The target was a PIN domain-containing protein from Candidatus Uhrbacteria.

Target sequence: MEENGKAFVVDASYVLAFLLPDEEREGAKDVFIRFIDHEIDFYSIPLLPFEVVNGLRMAIIRKRHDEQTTGKFLEDFLRLRIPLQEVSMEEVFAVSRAEGITVYDAAYLALARQRNAPLLSFDTHLRKFAVS

Starting minibinder sequence: KSPEDMNEEELEEYEADERRKAIVKNFRGQMRAAKKFREAGKLSPRLQGLFASRRDLSKELLPPEDFDEVMSEV

Backbone model:
């Protein structure tokens, strides 16, 4: 209960903003420093690693980074060991319909609501539900 | 010259330079943060590992003169 104010749900866009050294999203680096130093906790959904790895693949396709460099970003992601939590599929479905977002986006928001934790996201469809 | 007026080769060079600038900016910010934690006596082993990893990445991604410039500032 007291940990809810110190815990955040993160989506792939927020994680990628940390992993990609050419990303200029203000604040994400500082928040990750606090997570790494154990001042705050992160949680996410089981979809997260698939979306992160796909984001790294897209960086290769778009010629932002080569395969060797992107492999190092993957290693960094795996070392973060962000805990993955199950979410109620009934709640995901309800959130998706109520907010008009995909079930994939709704899963992050549903977890945030389930945990009473703020959401960290740069995704266009989730930003209005997220904290800065 | 605006990006919309560039041919494919020019656009690739422009985008690569923009990525280099962003990497320099992020690297500089990370090394300044590392300096602050070190001077405050709060540079834990885990934070030291993070900053070292990011420094090593920047060394591989940046021209040596950009890397050396940032390192000379901290």

Every structure described here, and every gain, loss or lack of change in binding, was computed rather than measured.

The first mutant, A22R, replaced an alanine in binder helix 1 that lay against target loop residues D22 and E24. It showed essentially unchanged predicted binding, so the starting sequence remained the working design. Arginine added a salt bridge to target E24 and a hydrogen bond to the D22 backbone, but contacts lost at binder R46 and L47 may have offset these.

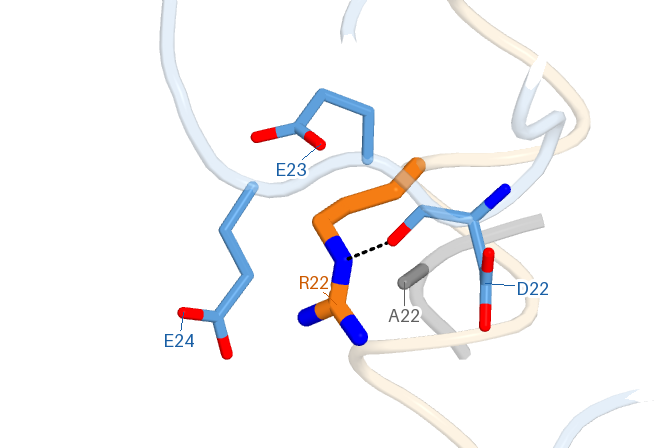
A22R beside target D22, E23 and E24, with the old side chain in gray, the new one in orange and target residues in blue. These views use one predicted model apiece and draw its polar contacts as dashes; the text goes by what most predictions agree on, which may be fewer bonds.

A22S put a small polar side chain at the same spot beside target D22 and E24. With serine introduced, binding was expected to weaken. The binder could not be placed reliably, so no contacts explained the loss.

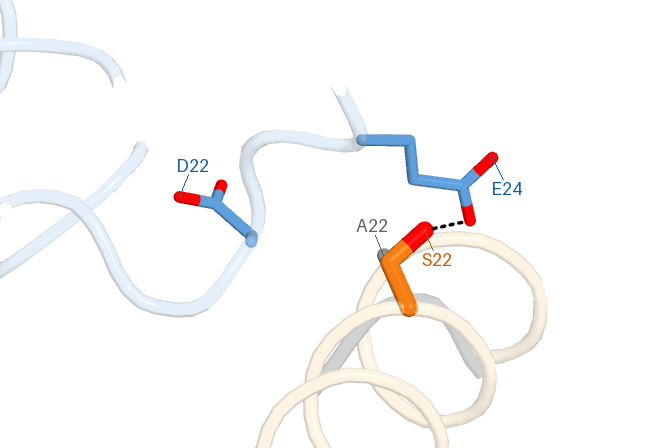
A22S with target D22 and E24.

R19W replaced a helix 1 arginine that rested on target D22 and R64. According to the model, it likely diminished binding. The bound arrangement was uncertain, though losing a positive charge near acidic D22 was a plausible cost.

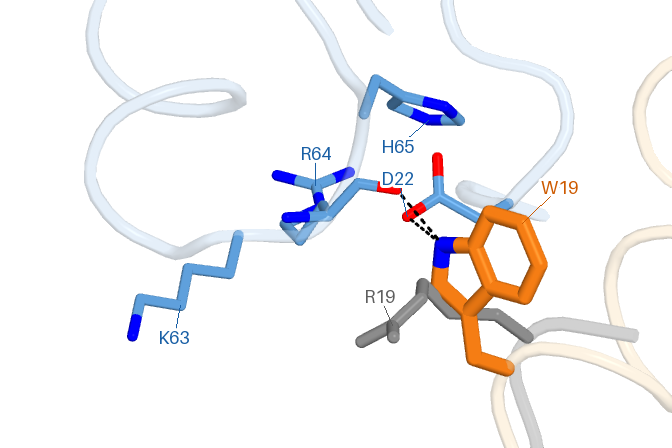
R19W with target D22, K63, R64 and H65.

A33K lengthened a helix 1 alanine that only grazed target I33. This mutant was predicted to gain affinity and became the working design. Lysine formed a salt bridge with target D30, probably benefiting from a charge that alanine could neither reach nor pair with.

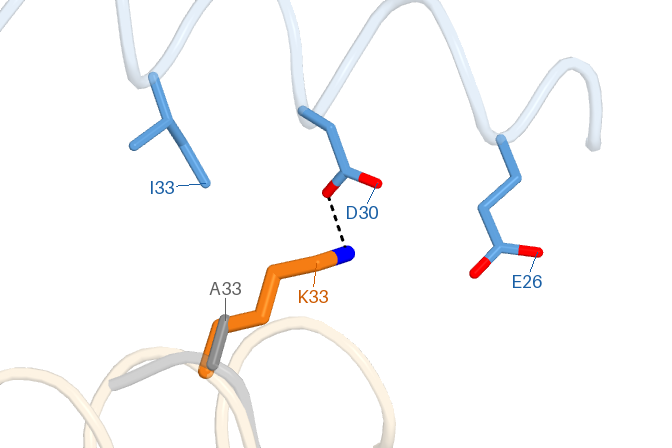
A33K with target E26, D30 and I33.

L61F exchanged a helix 2 leucine, nestled against target P21 and T69, for an aromatic residue. The computed result was much weaker binding. No dependable complex emerged; the rigid ring may have fitted poorly in the leucine's space.

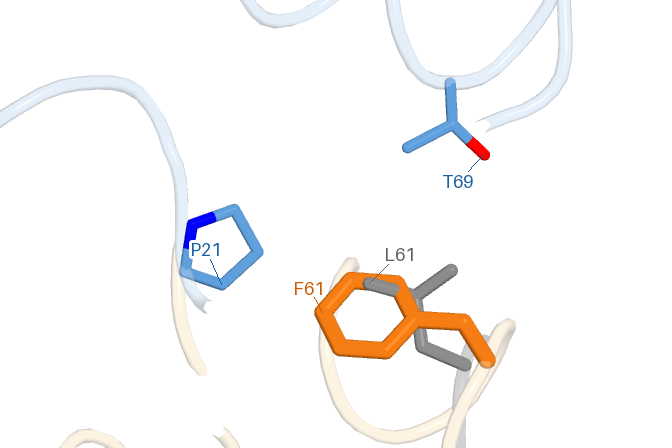
L61F with target P21 and T69.

L61H offered target P21 and T69 a polar ring in place of the same leucine. It showed sharply reduced predicted binding. Its placement was also unresolved, but the two results suggested that this site preferred an aliphatic side chain to a ring of either polarity.

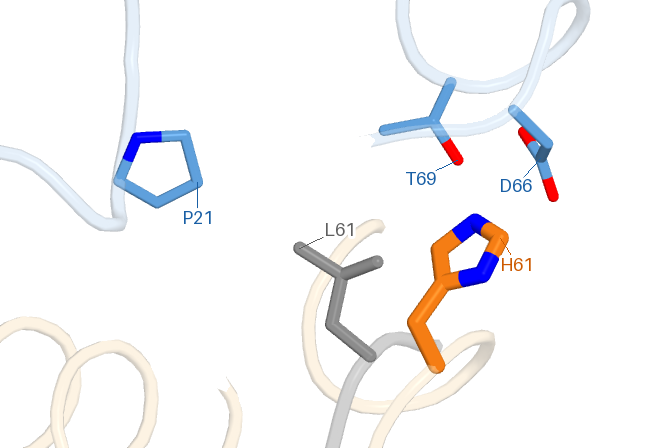
L61H with target P21, D66 and T69.

K42R altered a lysine in the loop between the binder's helices that had no lasting contact with the target. Once arginine was introduced, binding was expected to improve, and the working design became A33K+K42R. R42 formed a salt bridge with target D37, while binder S44 lost its hydrogen bond to that residue. Since the charge was unchanged, arginine's longer reach and broader charged group probably made the difference.

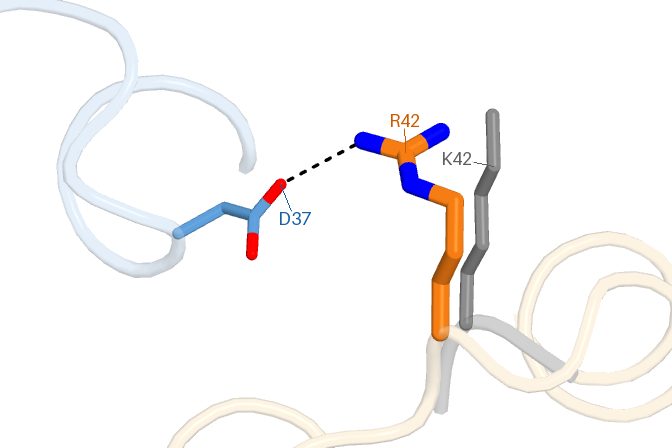
K42R with target D37.

I23K placed a charge where a helix 1 isoleucine sat against target P21 and D22. The model indicated that it likely diminished binding severely. No trustworthy structure resulted. Nonpolar contact with the proline presumably mattered more than any attraction to the neighboring aspartate.

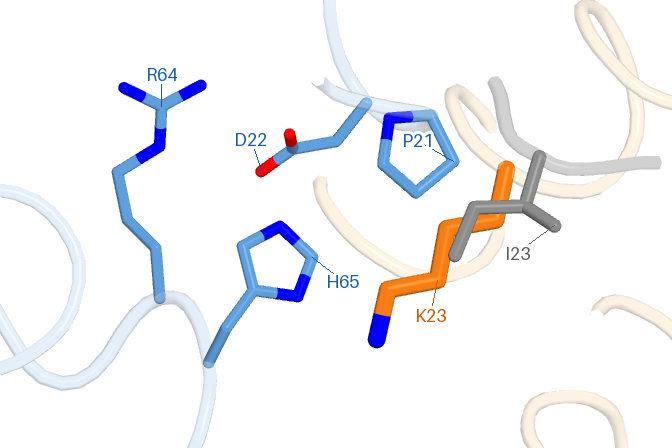
I23K with target P21, D22, R64 and H65.

R54H shortened a helix 2 arginine that touched target L19, hydrogen-bonded to its backbone and formed a salt bridge with D76. The mutant was predicted to lose affinity. Histidine merely brushed target F18, apparently too short, and too seldom charged, to replace those interactions.

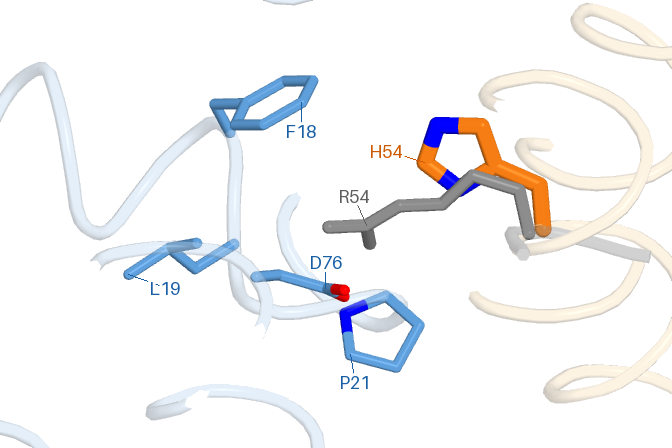
R54H with target F18, L19, P21 and D76.

R19M removed the arginine that, in the working design, contacted target D22 and R64 and hydrogen-bonded to the R64 backbone. Computed binding was far weaker. Methionine still touched both residues but made no hydrogen bond, suggesting that a long side chain was insufficient without arginine's charged tip.

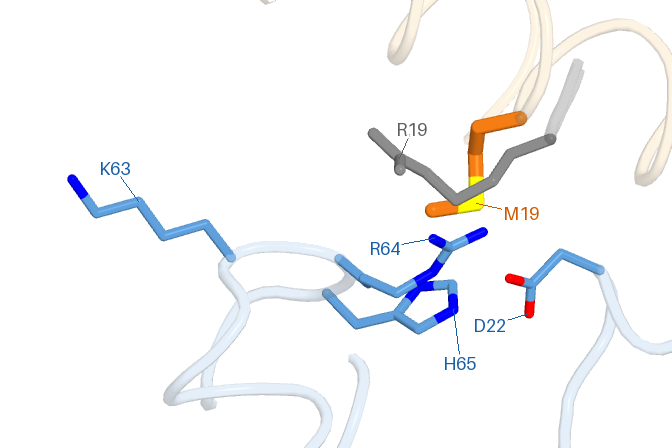
R19M with target D22, K63, R64 and H65.

L47I moved the branch point of a helix 2 leucine that leaned on target I36 and D37. This mutant showed greatly reduced binding in the prediction. Isoleucine retained only D37, and binder R46 lost its hydrogen bond to the target I36 backbone. With size and hydrophobicity nearly constant, shape was the likely cause.

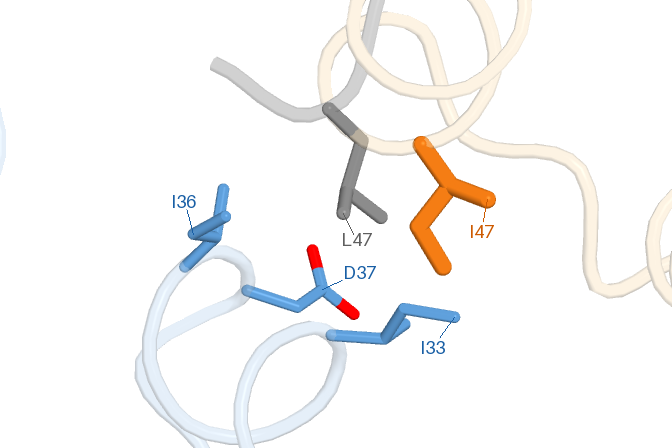
L47I with target I33, I36 and D37.

R19W was then made in the A33K+K42R background, replacing the arginine that contacted target D22 and R64. With tryptophan introduced here, binding was expected to weaken greatly. W19 touched target D22 and H65 and hydrogen-bonded to D22 and the R64 backbone, while binder N26 lost its hydrogen bond to target P21. These contacts did not readily explain so large a drop, but every substitution tried at binder position 19 had removed a positive charge.

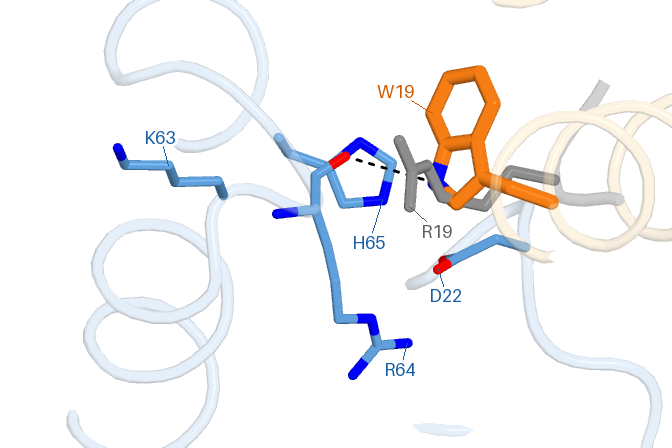
R19W in the A33K+K42R background, with target D22, K63, R64 and H65.

K33A restored the original alanine, removing a lysine that paired with target D30 and lay along I33. By the model's account, it likely diminished binding. Alanine made only glancing contact with target I33, supporting the inference that the lysine's salt bridge was useful.

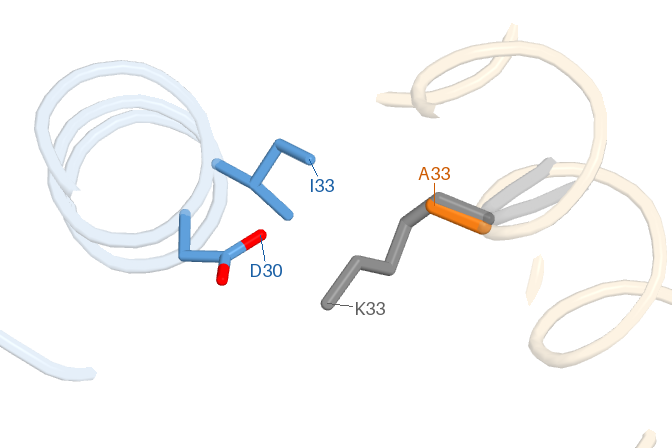
K33A with target D30 and I33.

L47K put a charged residue in place of the leucine against target I36 and D37. The mutant was predicted to lose a great deal of affinity. Its position on the target was unclear, but the nearby aspartate apparently could not compensate for disturbed hydrophobic packing.

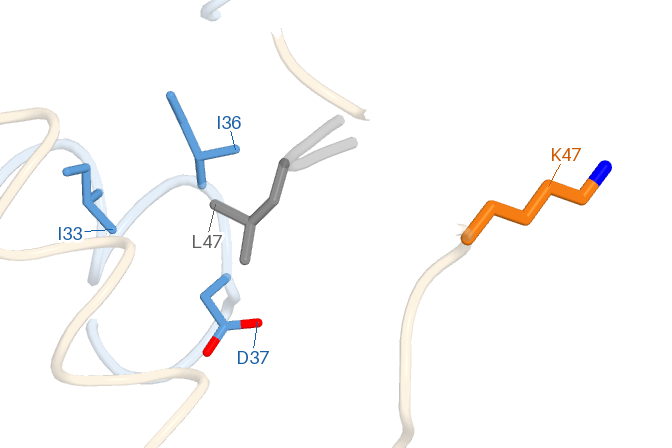
L47K laid onto the earlier design's pose, with target I33, I36 and D37.

L47F enlarged the same leucine beside target I36 and D37 while keeping it nonpolar. The calculation gave much weaker binding. Phenylalanine kept I36 but lost D37, and binder R46 let go of target I36. Although new contacts appeared elsewhere, the ring seemed to shift the binder into a poorer fit.

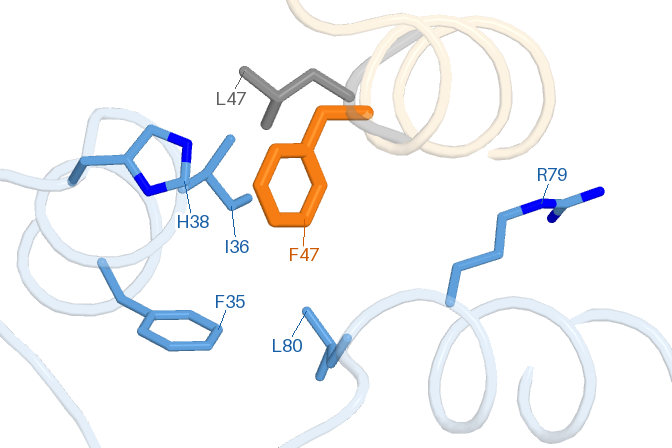
L47F, with the old binder laid onto the new pose, beside target F35, I36, H38, R79 and L80.

Q30W replaced a helix 1 glutamine that scarcely reached target K29. It showed greatly improved predicted binding and became the working design. Tryptophan settled against target F18, K29 and I33, probably covering nonpolar surface that glutamine had left unused. Along the same helix, binder R19 gained a hydrogen bond to the target K63 backbone, and binder N26 traded its hydrogen bond to target P21 for one to E24.

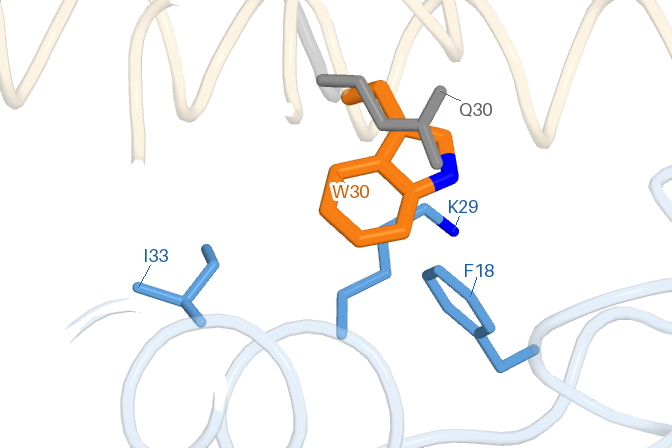
Q30W with target F18, K29 and I33.

The best design overall was Q30W+A33K+K42R. It was predicted to bind far better than the starting design, and its interface was modelled with confidence.

Final sequence: KSPEDMNEEELEEYEADERRKAIVKNFRGWMRKAKKFREAGRLSPRLQGLFASRRDLSKELLPPEDFDEVMSEV

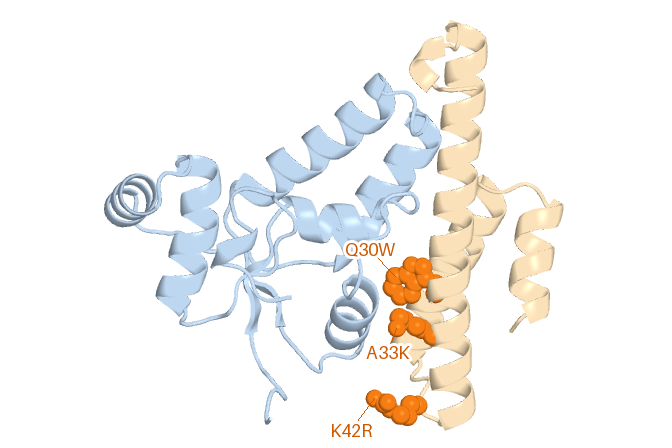
The final complex, with the target in pale blue, the binder in pale orange and the side chains of Q30W+A33K+K42R as orange spheres.

Taken together, the predictions favored a binder that covered the target's nonpolar F18, I33 and I36. A large aromatic side chain at binder position 30 gave the greatest gain, joining binder F37, L47, L50 and F51 on that surface. Leucine suited position 47 better than any alternative tried, and aliphatic residues were preferred at binder positions 23 and 61, near target P21 and T69.

Around this core, the predictions favored long, positively charged binder residues: K33 for target D30, R54 for target D76, and R19 beside the target's K63 and R64 backbone. Arginine was also preferred at binder position 42, although in the final model binder R46 held the salt bridge to target D37 instead. The binder changes to avoid were lysine at 23 or 47, a reshaped hydrophobic residue at 47, rings at 61, serine at 22, and loss of the long basic side chains at 19, 33 and 54.